Scientist: The target is bacterial uL24, a protein of the large ribosomal subunit, and the binder is a nanobody. Both are numbered sequentially, without an antibody scheme.

Target: MRKIRKGDEVVVIAGKDKGRRGTVLRVVDDERVVVEGINKVKKHQRPNPLKGTTGGIIEKEMPIHVSNVAIFNPHTQKPDRVGFKILEDKRKVRYFKSNGEVIDV

Starting nanobody: QVQLVETGGGLVQAGGSLRLSCATSGFDVSKAATGWYRQAPGKERELVASITRLGRILYADSVKGRFTISRDNAKNTISLEMNSLKPDDTAVYYCNIGKPGDPDNNNWGQGTQVTVSS

Backbone model:
């Protein structure tokens, strides 16, 4: 069960973007995620008239290792750790370890 | 530059209702996590409600069922409808935007006072 999922708010905790916050746009695999506004690189995009692209230099978010991010806890406004617990209705949910609040509501 | 202006605060009797509004400029609210926080005298600022960019809403336990956060993308505003107000809800209320990639994570308004009398 993954600790970091699409749509999560996360904080970068290591590397060049340390301290920056963003939304997980997608989970690439077990180890990598793409976070909006994070790890942007400049790429030369070839023109594609059929798709309406003119080409040139664009910025694109590239994957980062999941160990470099932490869930953002809006209650504390700080990065936090993810725990798992089973609710009374048998759903397994994520919770913020610092204050016990459920993430998956 | 992101700017946030809270309005709608005031004095209200217990059991009453208020609707707070946060006018935003310099950023599209649909592209950010947003929220309302409050700070009573002598206390730390605490979460009231938040909306993630993709629409997940969280409420503080103390306000669940009484408050409703919403986001109006066309007006670029964030709102908090407060019903069944209690004296313990008395605080300065602040709106907040978590802009993607922003290194300071601190886009706050100046706040609006809510006072609930018994």
């Amino acid at each position: 069960m993954r600790k970091i999922r699409k749509g999560d708010e996360v904080v970068v905790i290591a590397g060049k973007d340390k301290g920056r916050r963003g939304t997980v746009l997608r989970v690439v695999d077990d180890e990598r995620v793409v976070v909006e506004g994070i790890n942007k690189v400049k790429k030369h995009q070839r023109p594609n008239p059929l798709k309406g692209t003119t080409g040139g230099i664009i910025e694109k978010e590239m994957p980062i290792h999941v160990s470099n991010v932490a869930i953002f806890n809006p209650h504390t406004q700080k990065p936090d750790r993810v725990g798992f617990k089973i609710l009374e209705d048998k759903r397994k949910v994520r919770y913020f370890k610092s204050n016990g609040e459920v993430i998956d509501v | 530059q992101v700017q946030l202006v809270e309005t709608g605060g005031g004095l209200v009797q217990a059991g009453g209702s208020l609707r707070l509004s946060c006018a935003t400029s310099g950023f599209d609210v649909s592209k950010a996590a947003t929220g309302w926080y409050r700070q009573a005298p002598g206390k730390e600022r605490e979460l009231v409600a938040s909306i993630t960019r993709l629409g997940r809403i969280l409420y503080a336990d103390s306000v669940k069922g009484r408050f409703t956060i919403s986001r109006d993308n066309a007006k670029n505003t964030i709102s908090l409808e407060m019903n069944s107000l209690k004296p313990d809800d008395t605080a300065v209320y602040y709106c907040n935007i978590g802009k993607p990639g922003d290194p300071d994570n601190n886009n706050w308004g100046q706040g609006t006072q809510v006072t609930v009398s018994s």

Where is the site?

Colleague: It spans the target's strands around G7–V11 and G19–V24, the loop at E36, and the stretches F72–P79 and R94–V105. The structures and binding outcomes are all predictions, with no measured affinities behind them.

Scientist: The first step is R53L+P100Y. In the binder's CDR2, R53 lies against target T23 and forms a salt bridge with E36, which P100 in CDR3 also touches. What happens?

Colleague: The pair is predicted to diminish binding. L53 keeps T23 but cannot pair with E36, and Y100 contacts R21 instead. Binder G101 loses its backbone hydrogen bonds to target R20 and R21, and P103 leaves R20. Either the missing charge or a disturbed CDR3 could be responsible.

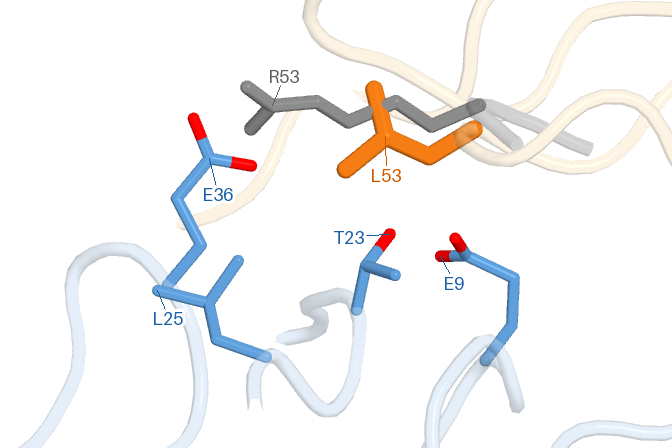
R53L near target E9, T23, L25 and E36, with the old side chain gray, the new one orange and target residues blue. Only one of the repeated predictions is pictured each time, with dashes for its possible hydrogen bonds; only those that persist from model to model count as bonds in the text.

Scientist: What about L54Q, in CDR2, where the leucine rests on target G7?

Colleague: That is predicted to diminish binding. Glutamine still reaches G7, but a polar amide probably covers this surface less favorably than a hydrophobic side chain.

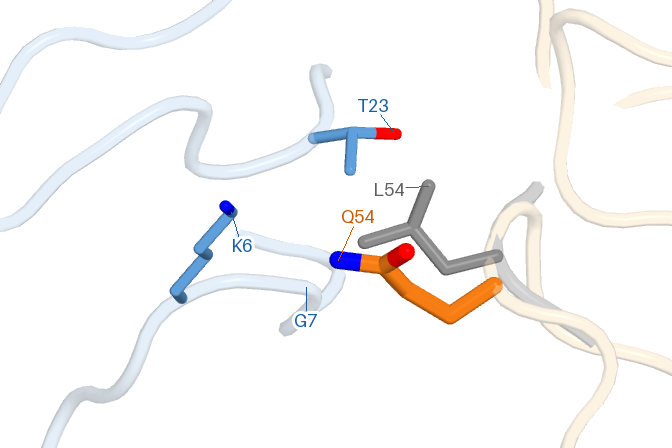
L54Q beside target K6, G7 and T23.

Scientist: And P100R alone, replacing the proline against target E36?

Colleague: It is predicted to diminish binding sharply, and no reliable docking emerges. Although E36 is acidic, target R21 is also nearby, and proline's ring may be needed to shape CDR3.

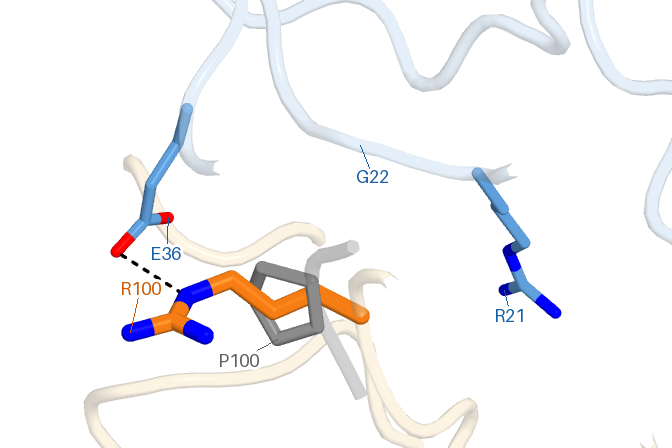
P100R with target R21, G22 and E36.

Scientist: Next is R53H+L58G+G98D. R53 engages target T23 and E36, L58 in CDR2 covers P74 and V105, and G98 in CDR3 grazes R21.

Colleague: Together they are predicted to diminish binding greatly, leaving the complex uncertain. Glycine removes a hydrophobic side chain and histidine probably gives up the salt bridge, but their effects cannot be separated from the aspartate's.

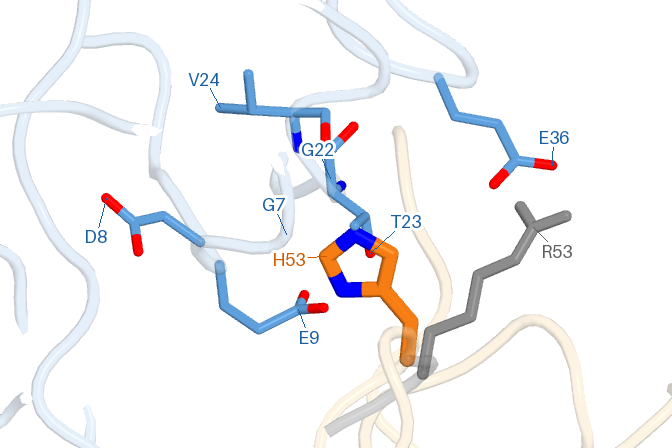
R53H near target E9, T23 and E36, with the variant superimposed on the earlier design's pose.

Scientist: R56 in CDR2 forms a salt bridge with target D8, but also sits near the positive R94. How does R56E fare?

Colleague: The charge reversal is predicted to diminish binding severely, with no dependable placement of the nanobody. Facing D8 with another acid likely costs more than any attraction to R94 returns.

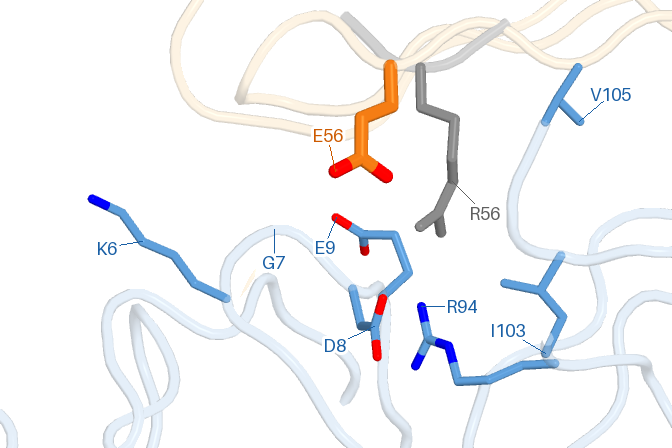
R56E among target residues including D8, E9 and R94.

Scientist: Consider T52M+D102E+N105R. T52 in CDR2 brushes target G7 and E9. In CDR3, D102 skims G19, R20 and R21, while N105 has no consistent partner.

Colleague: This set is predicted to diminish binding heavily, and the orientation becomes unclear. Such faint original contacts don't explain it, though all three replacements are longer and might crowd the interface.

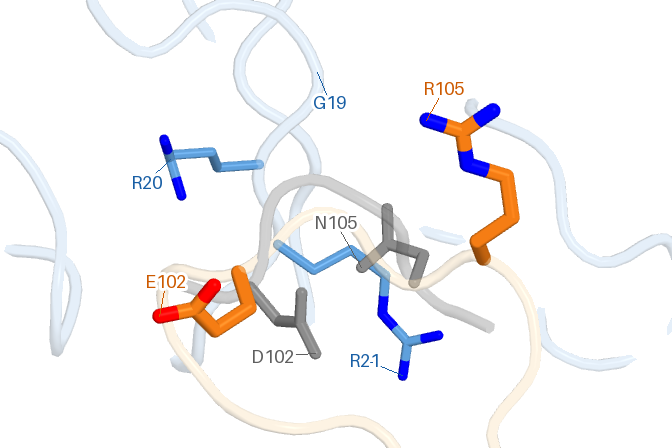
D102E and N105R near target G19, R20 and R21.

Scientist: What of R53H+D102N, changing the partner of target T23 and E36 along with the aspartate beside G19–R21?

Colleague: It is predicted to diminish binding by a wide margin, without a trustworthy complex. Histidine may fit poorly at 53, and neutralizing D102 could weaken attraction to the target's arginines. Neither is isolated here.

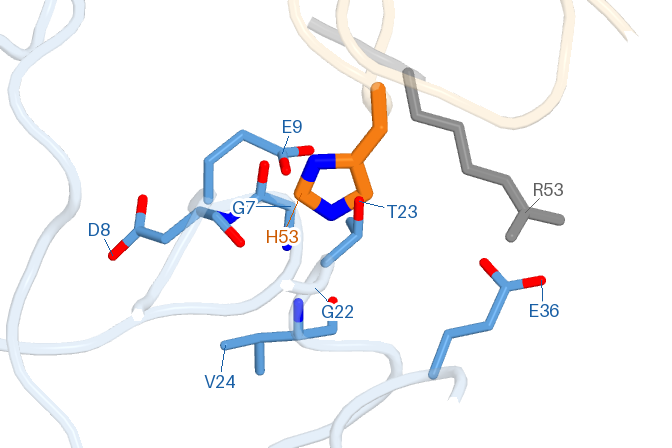
R53H with target G22, T23 and E36, the variant overlaid on the earlier design's pose.

Scientist: Now T52N+P100V+P103A. T52 is just within reach of target G7 and E9, and the CDR3 prolines lean on E36 and R20, respectively.

Colleague: The combination is predicted to diminish binding. N52 hydrogen-bonds to the backbone of G7, and V100 touches G22 and E36. However, A103 lets go of R20, and framework W108 loses target Q77. Removing both prolines may loosen the loop more than the new contacts can offset.

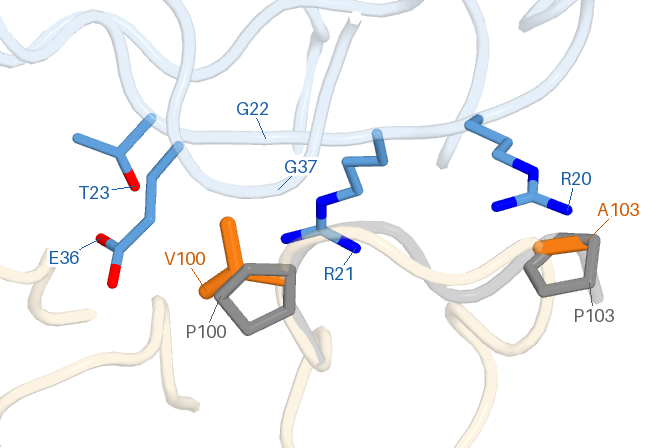
P100V and P103A near target R20, G22 and E36.

Scientist: What does L54F do at the leucine over target G7?

Colleague: It is predicted to boost binding. Phenylalanine spreads across K6, G7 and T23. Glycine has no side chain, so it probably leaves room for a broad, flat ring to lie against the backbone. This becomes the baseline.

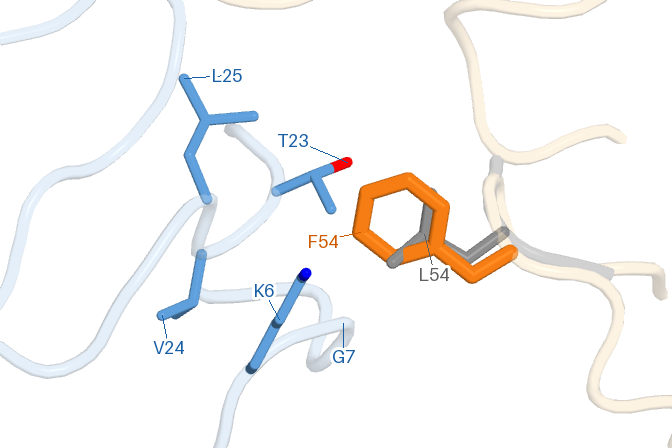
L54F with target K6, G7 and T23.

Scientist: From there, take I57E+P100Y+P103D. I57 in CDR2 only brushes target V105, while P100 meets E36 and P103 meets R20.

Colleague: Those are predicted to diminish binding drastically, and no convincing arrangement remains. Both prolines are gone again, so loop shape is a plausible cause, though the added acids could contribute.

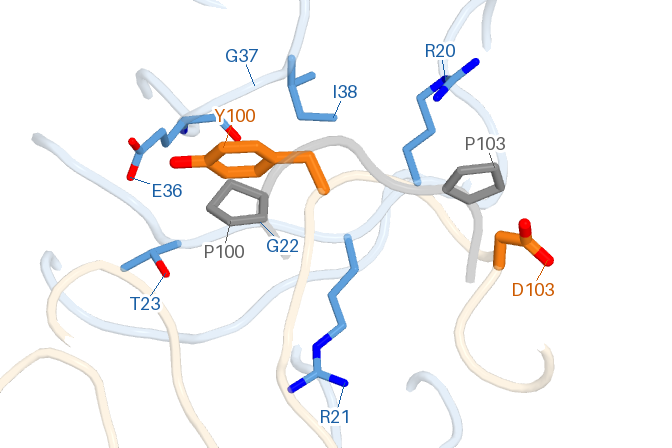
P100Y and P103D near target R20, R21 and E36, with the variant placed on the earlier design's pose.

Scientist: And Y59F+G101T+N105I? Y59 in CDR2 lightly touches target H75, G101 hydrogen-bonds through its backbone to R20 and R21, and N105 grazes R21.

Colleague: This step is predicted to diminish binding strongly. F59 still skims H75, I105 has no stable contact, and T101 keeps the bond to R20 but loses the one to R21. Branched threonine may resist a backbone shape that glycine adopts easily, although it isn't changed alone.

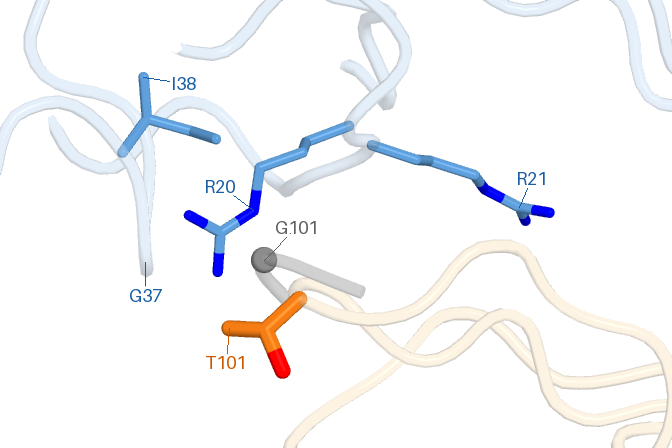
G101T beside target R20, R21, G37 and I38.

Scientist: How about A33R+K99R+N105D? A33 in CDR1 sits against target E9, and the other two, in CDR3, are at the fringe of R21.

Colleague: They are predicted to diminish binding. Yet R33 forms a salt bridge with E9 and reaches P74, binder L58 gains H75, and R99 and D105 stay marginal. The contacts don't account for the loss, so a new salt bridge is no guarantee.

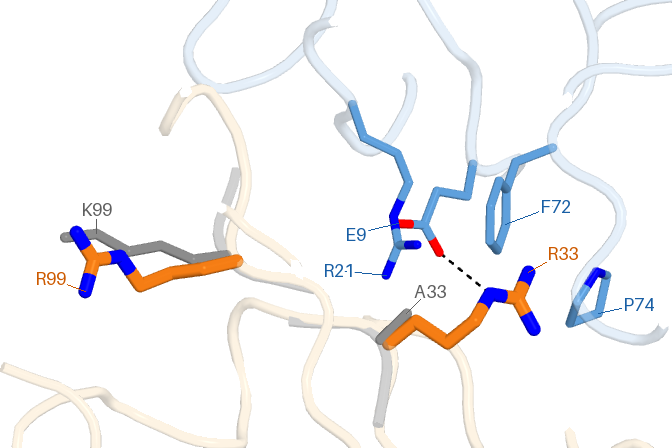
A33R and K99R with target E9, R21, F72 and P74.

Scientist: Then A33H+P100L+G101Q, at the residues meeting target E9, E36 and the R20–R21 stretch, respectively?

Colleague: That trio is predicted to diminish binding substantially, with no well-defined docking. Replacing the proline and glycine together could reshape the CDR3 turn, and histidine adds bulk near E9.

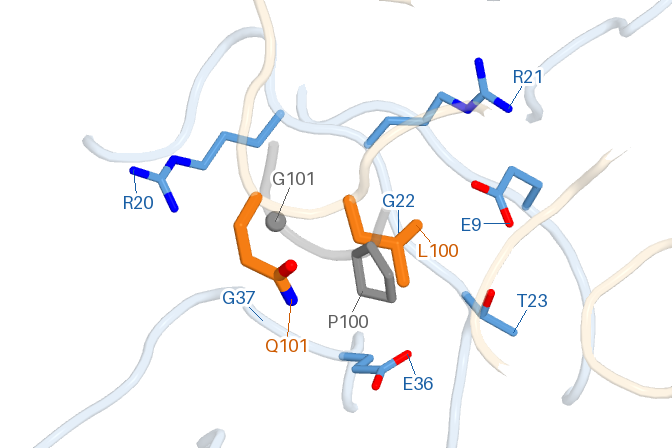
P100L and G101Q near target R20, R21 and E36.

Scientist: Suppose we take F54G+G101L. F54 covers target K6, G7 and T23, and G101 supplies backbone bonds to R20 and R21.

Colleague: The two are predicted to diminish binding steeply, and the nanobody's position is unresolved. Presumably, removing the ring and loading a side chain onto the turn disturbs both CDR2 and CDR3.

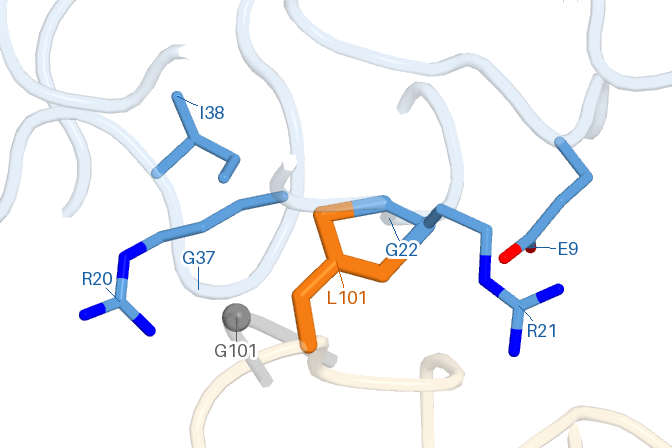
G101L with target R20, R21, G22 and G37.

Scientist: Next comes L58Y+G98N+K99S. L58 rests on target P74 and V105, while G98 and K99 hardly reach R21.

Colleague: This is predicted to boost binding, and it becomes the baseline. Y58 keeps P74 and V105, adds F96 and I103, and hydrogen-bonds to the backbone of I103. N98 settles against R21, S99 makes no lasting contact, and binder T52 now presses on E9. Tyrosine seems suited to a hydrophobic patch with an available backbone group, but removing a lysine near R21 may help too.

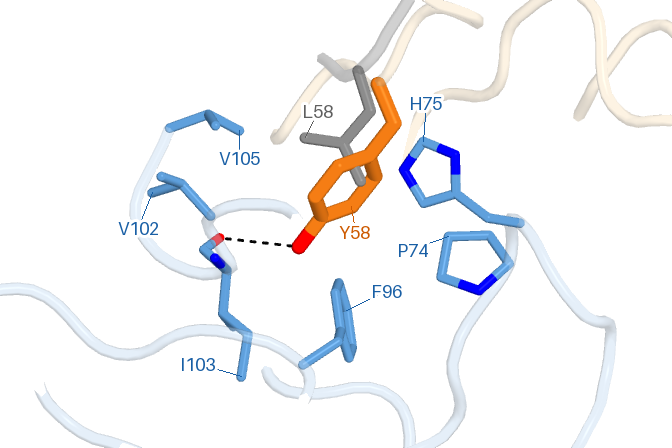
L58Y among target P74, F96, I103 and V105.

Scientist: What about R53N+D104I? R53 has its contact with target T23 and its salt bridge to E36, whereas D104 in CDR3 has no regular partner.

Colleague: The pair is predicted to boost binding, so both are carried forward. N53 hydrogen-bonds to T23 and E36, suggesting that a compact polar group can stand in for the charge. I104 nestles against V11 and F72 and bonds backbone to backbone with G19. Binder D102 also gains a backbone bond with R21, and N105 bonds to the backbone of Q77. A hydrophobic anchor may be seating the whole loop, though the credit belongs to the pair.

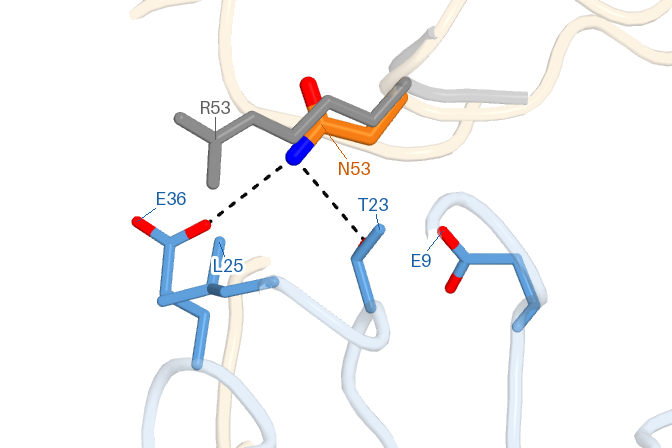
R53N near target E9, T23, L25 and E36.

Scientist: And the reversions F54L+I104D? F54 spans target K6, G7 and T23, and I104 engages V11, F72 and G19.

Colleague: They are predicted to diminish binding greatly. L54 holds only T23, and D104 disengages. The bonds from D102 to R21 and N105 to Q77 disappear, as does the contact of A33 with E9. That fits the idea that these hydrophobic side chains support the surrounding contacts, without showing which matters more.

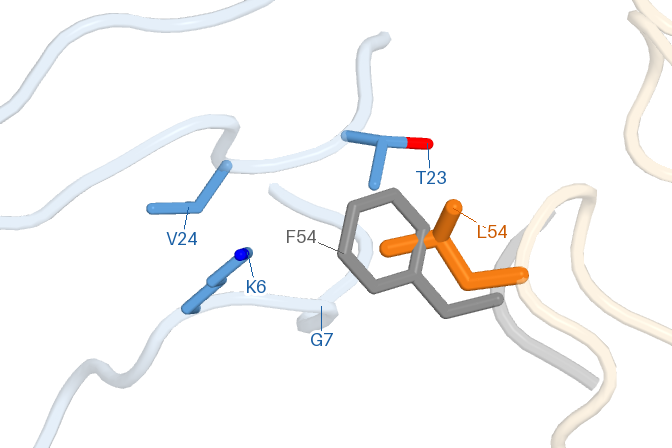
F54L beside target K6, G7, T23 and V24.

Scientist: What does N98Q do to the CDR3 asparagine against target R21?

Colleague: It is predicted to leave binding essentially unchanged. Q98 also contacts R21, and framework R45 gains a backbone hydrogen bond to target Q77. Either amide length seems to be tolerated, and the baseline keeps N98.

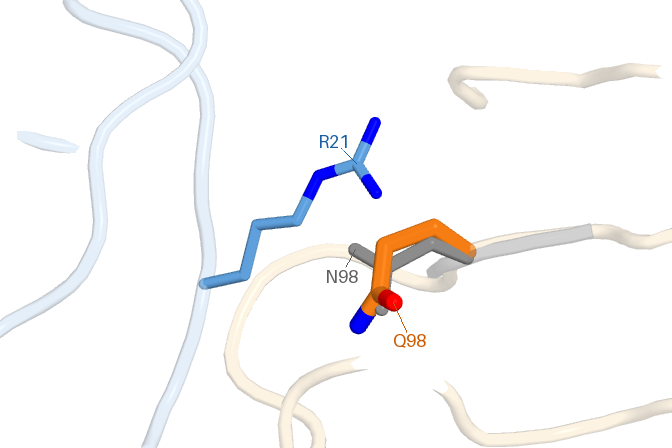
N98Q next to target R21.

Scientist: Which design comes out best overall?

Colleague: The one carrying R53N+L54F+L58Y+G98N+K99S+D104I. It is predicted to bind far better than the start, with a confidently modelled interface.

Its sequence is: QVQLVETGGGLVQAGGSLRLSCATSGFDVSKAATGWYRQAPGKERELVASITNFGRIYYADSVKGRFTISRDNAKNTISLEMNSLKPDDTAVYYCNINSPGDPINNNWGQGTQVTVSS

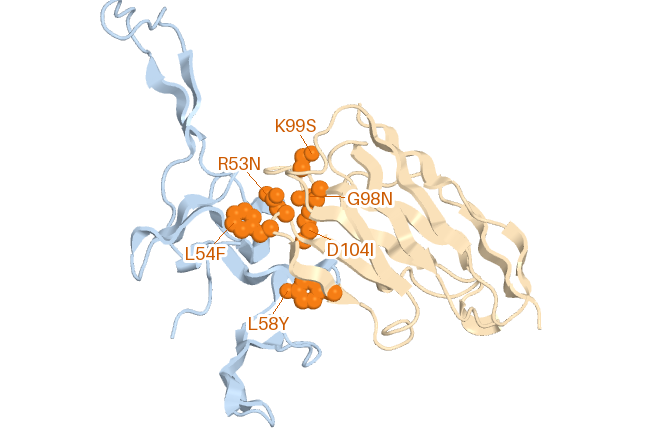
The whole final complex, with the target pale blue, the binder pale orange and side chains that differ from the start as orange spheres.

Scientist: So what does this target want from a binder?

Colleague: The predictions favor an aromatic ring at binder position 54 over target K6, G7 and T23, and a positive residue at 56 facing D8. Both are supported by single replacements. From combined steps, they favor tyrosine at 58 on the P74, F96, I103 and V105 patch, asparagine at 53 for T23 and E36, and a hydrophobic side chain at 104 against V11 and F72.

They also favor keeping P100, G101 and P103, which appear to hold the CDR3 backbone along target G19–R21, with an amide at 98 beside R21. Framework Y37, L47 and W108 complete the interface around target P74, H75 and Q77, although they are never varied.

The clearest things to avoid are an acid at 56, glutamine at 54 and arginine at 100. With less certainty, since they come with other replacements, the predictions also disfavor histidine at 53, bulk at 33, and any side chain that displaces the glycine or prolines of the CDR3 turn.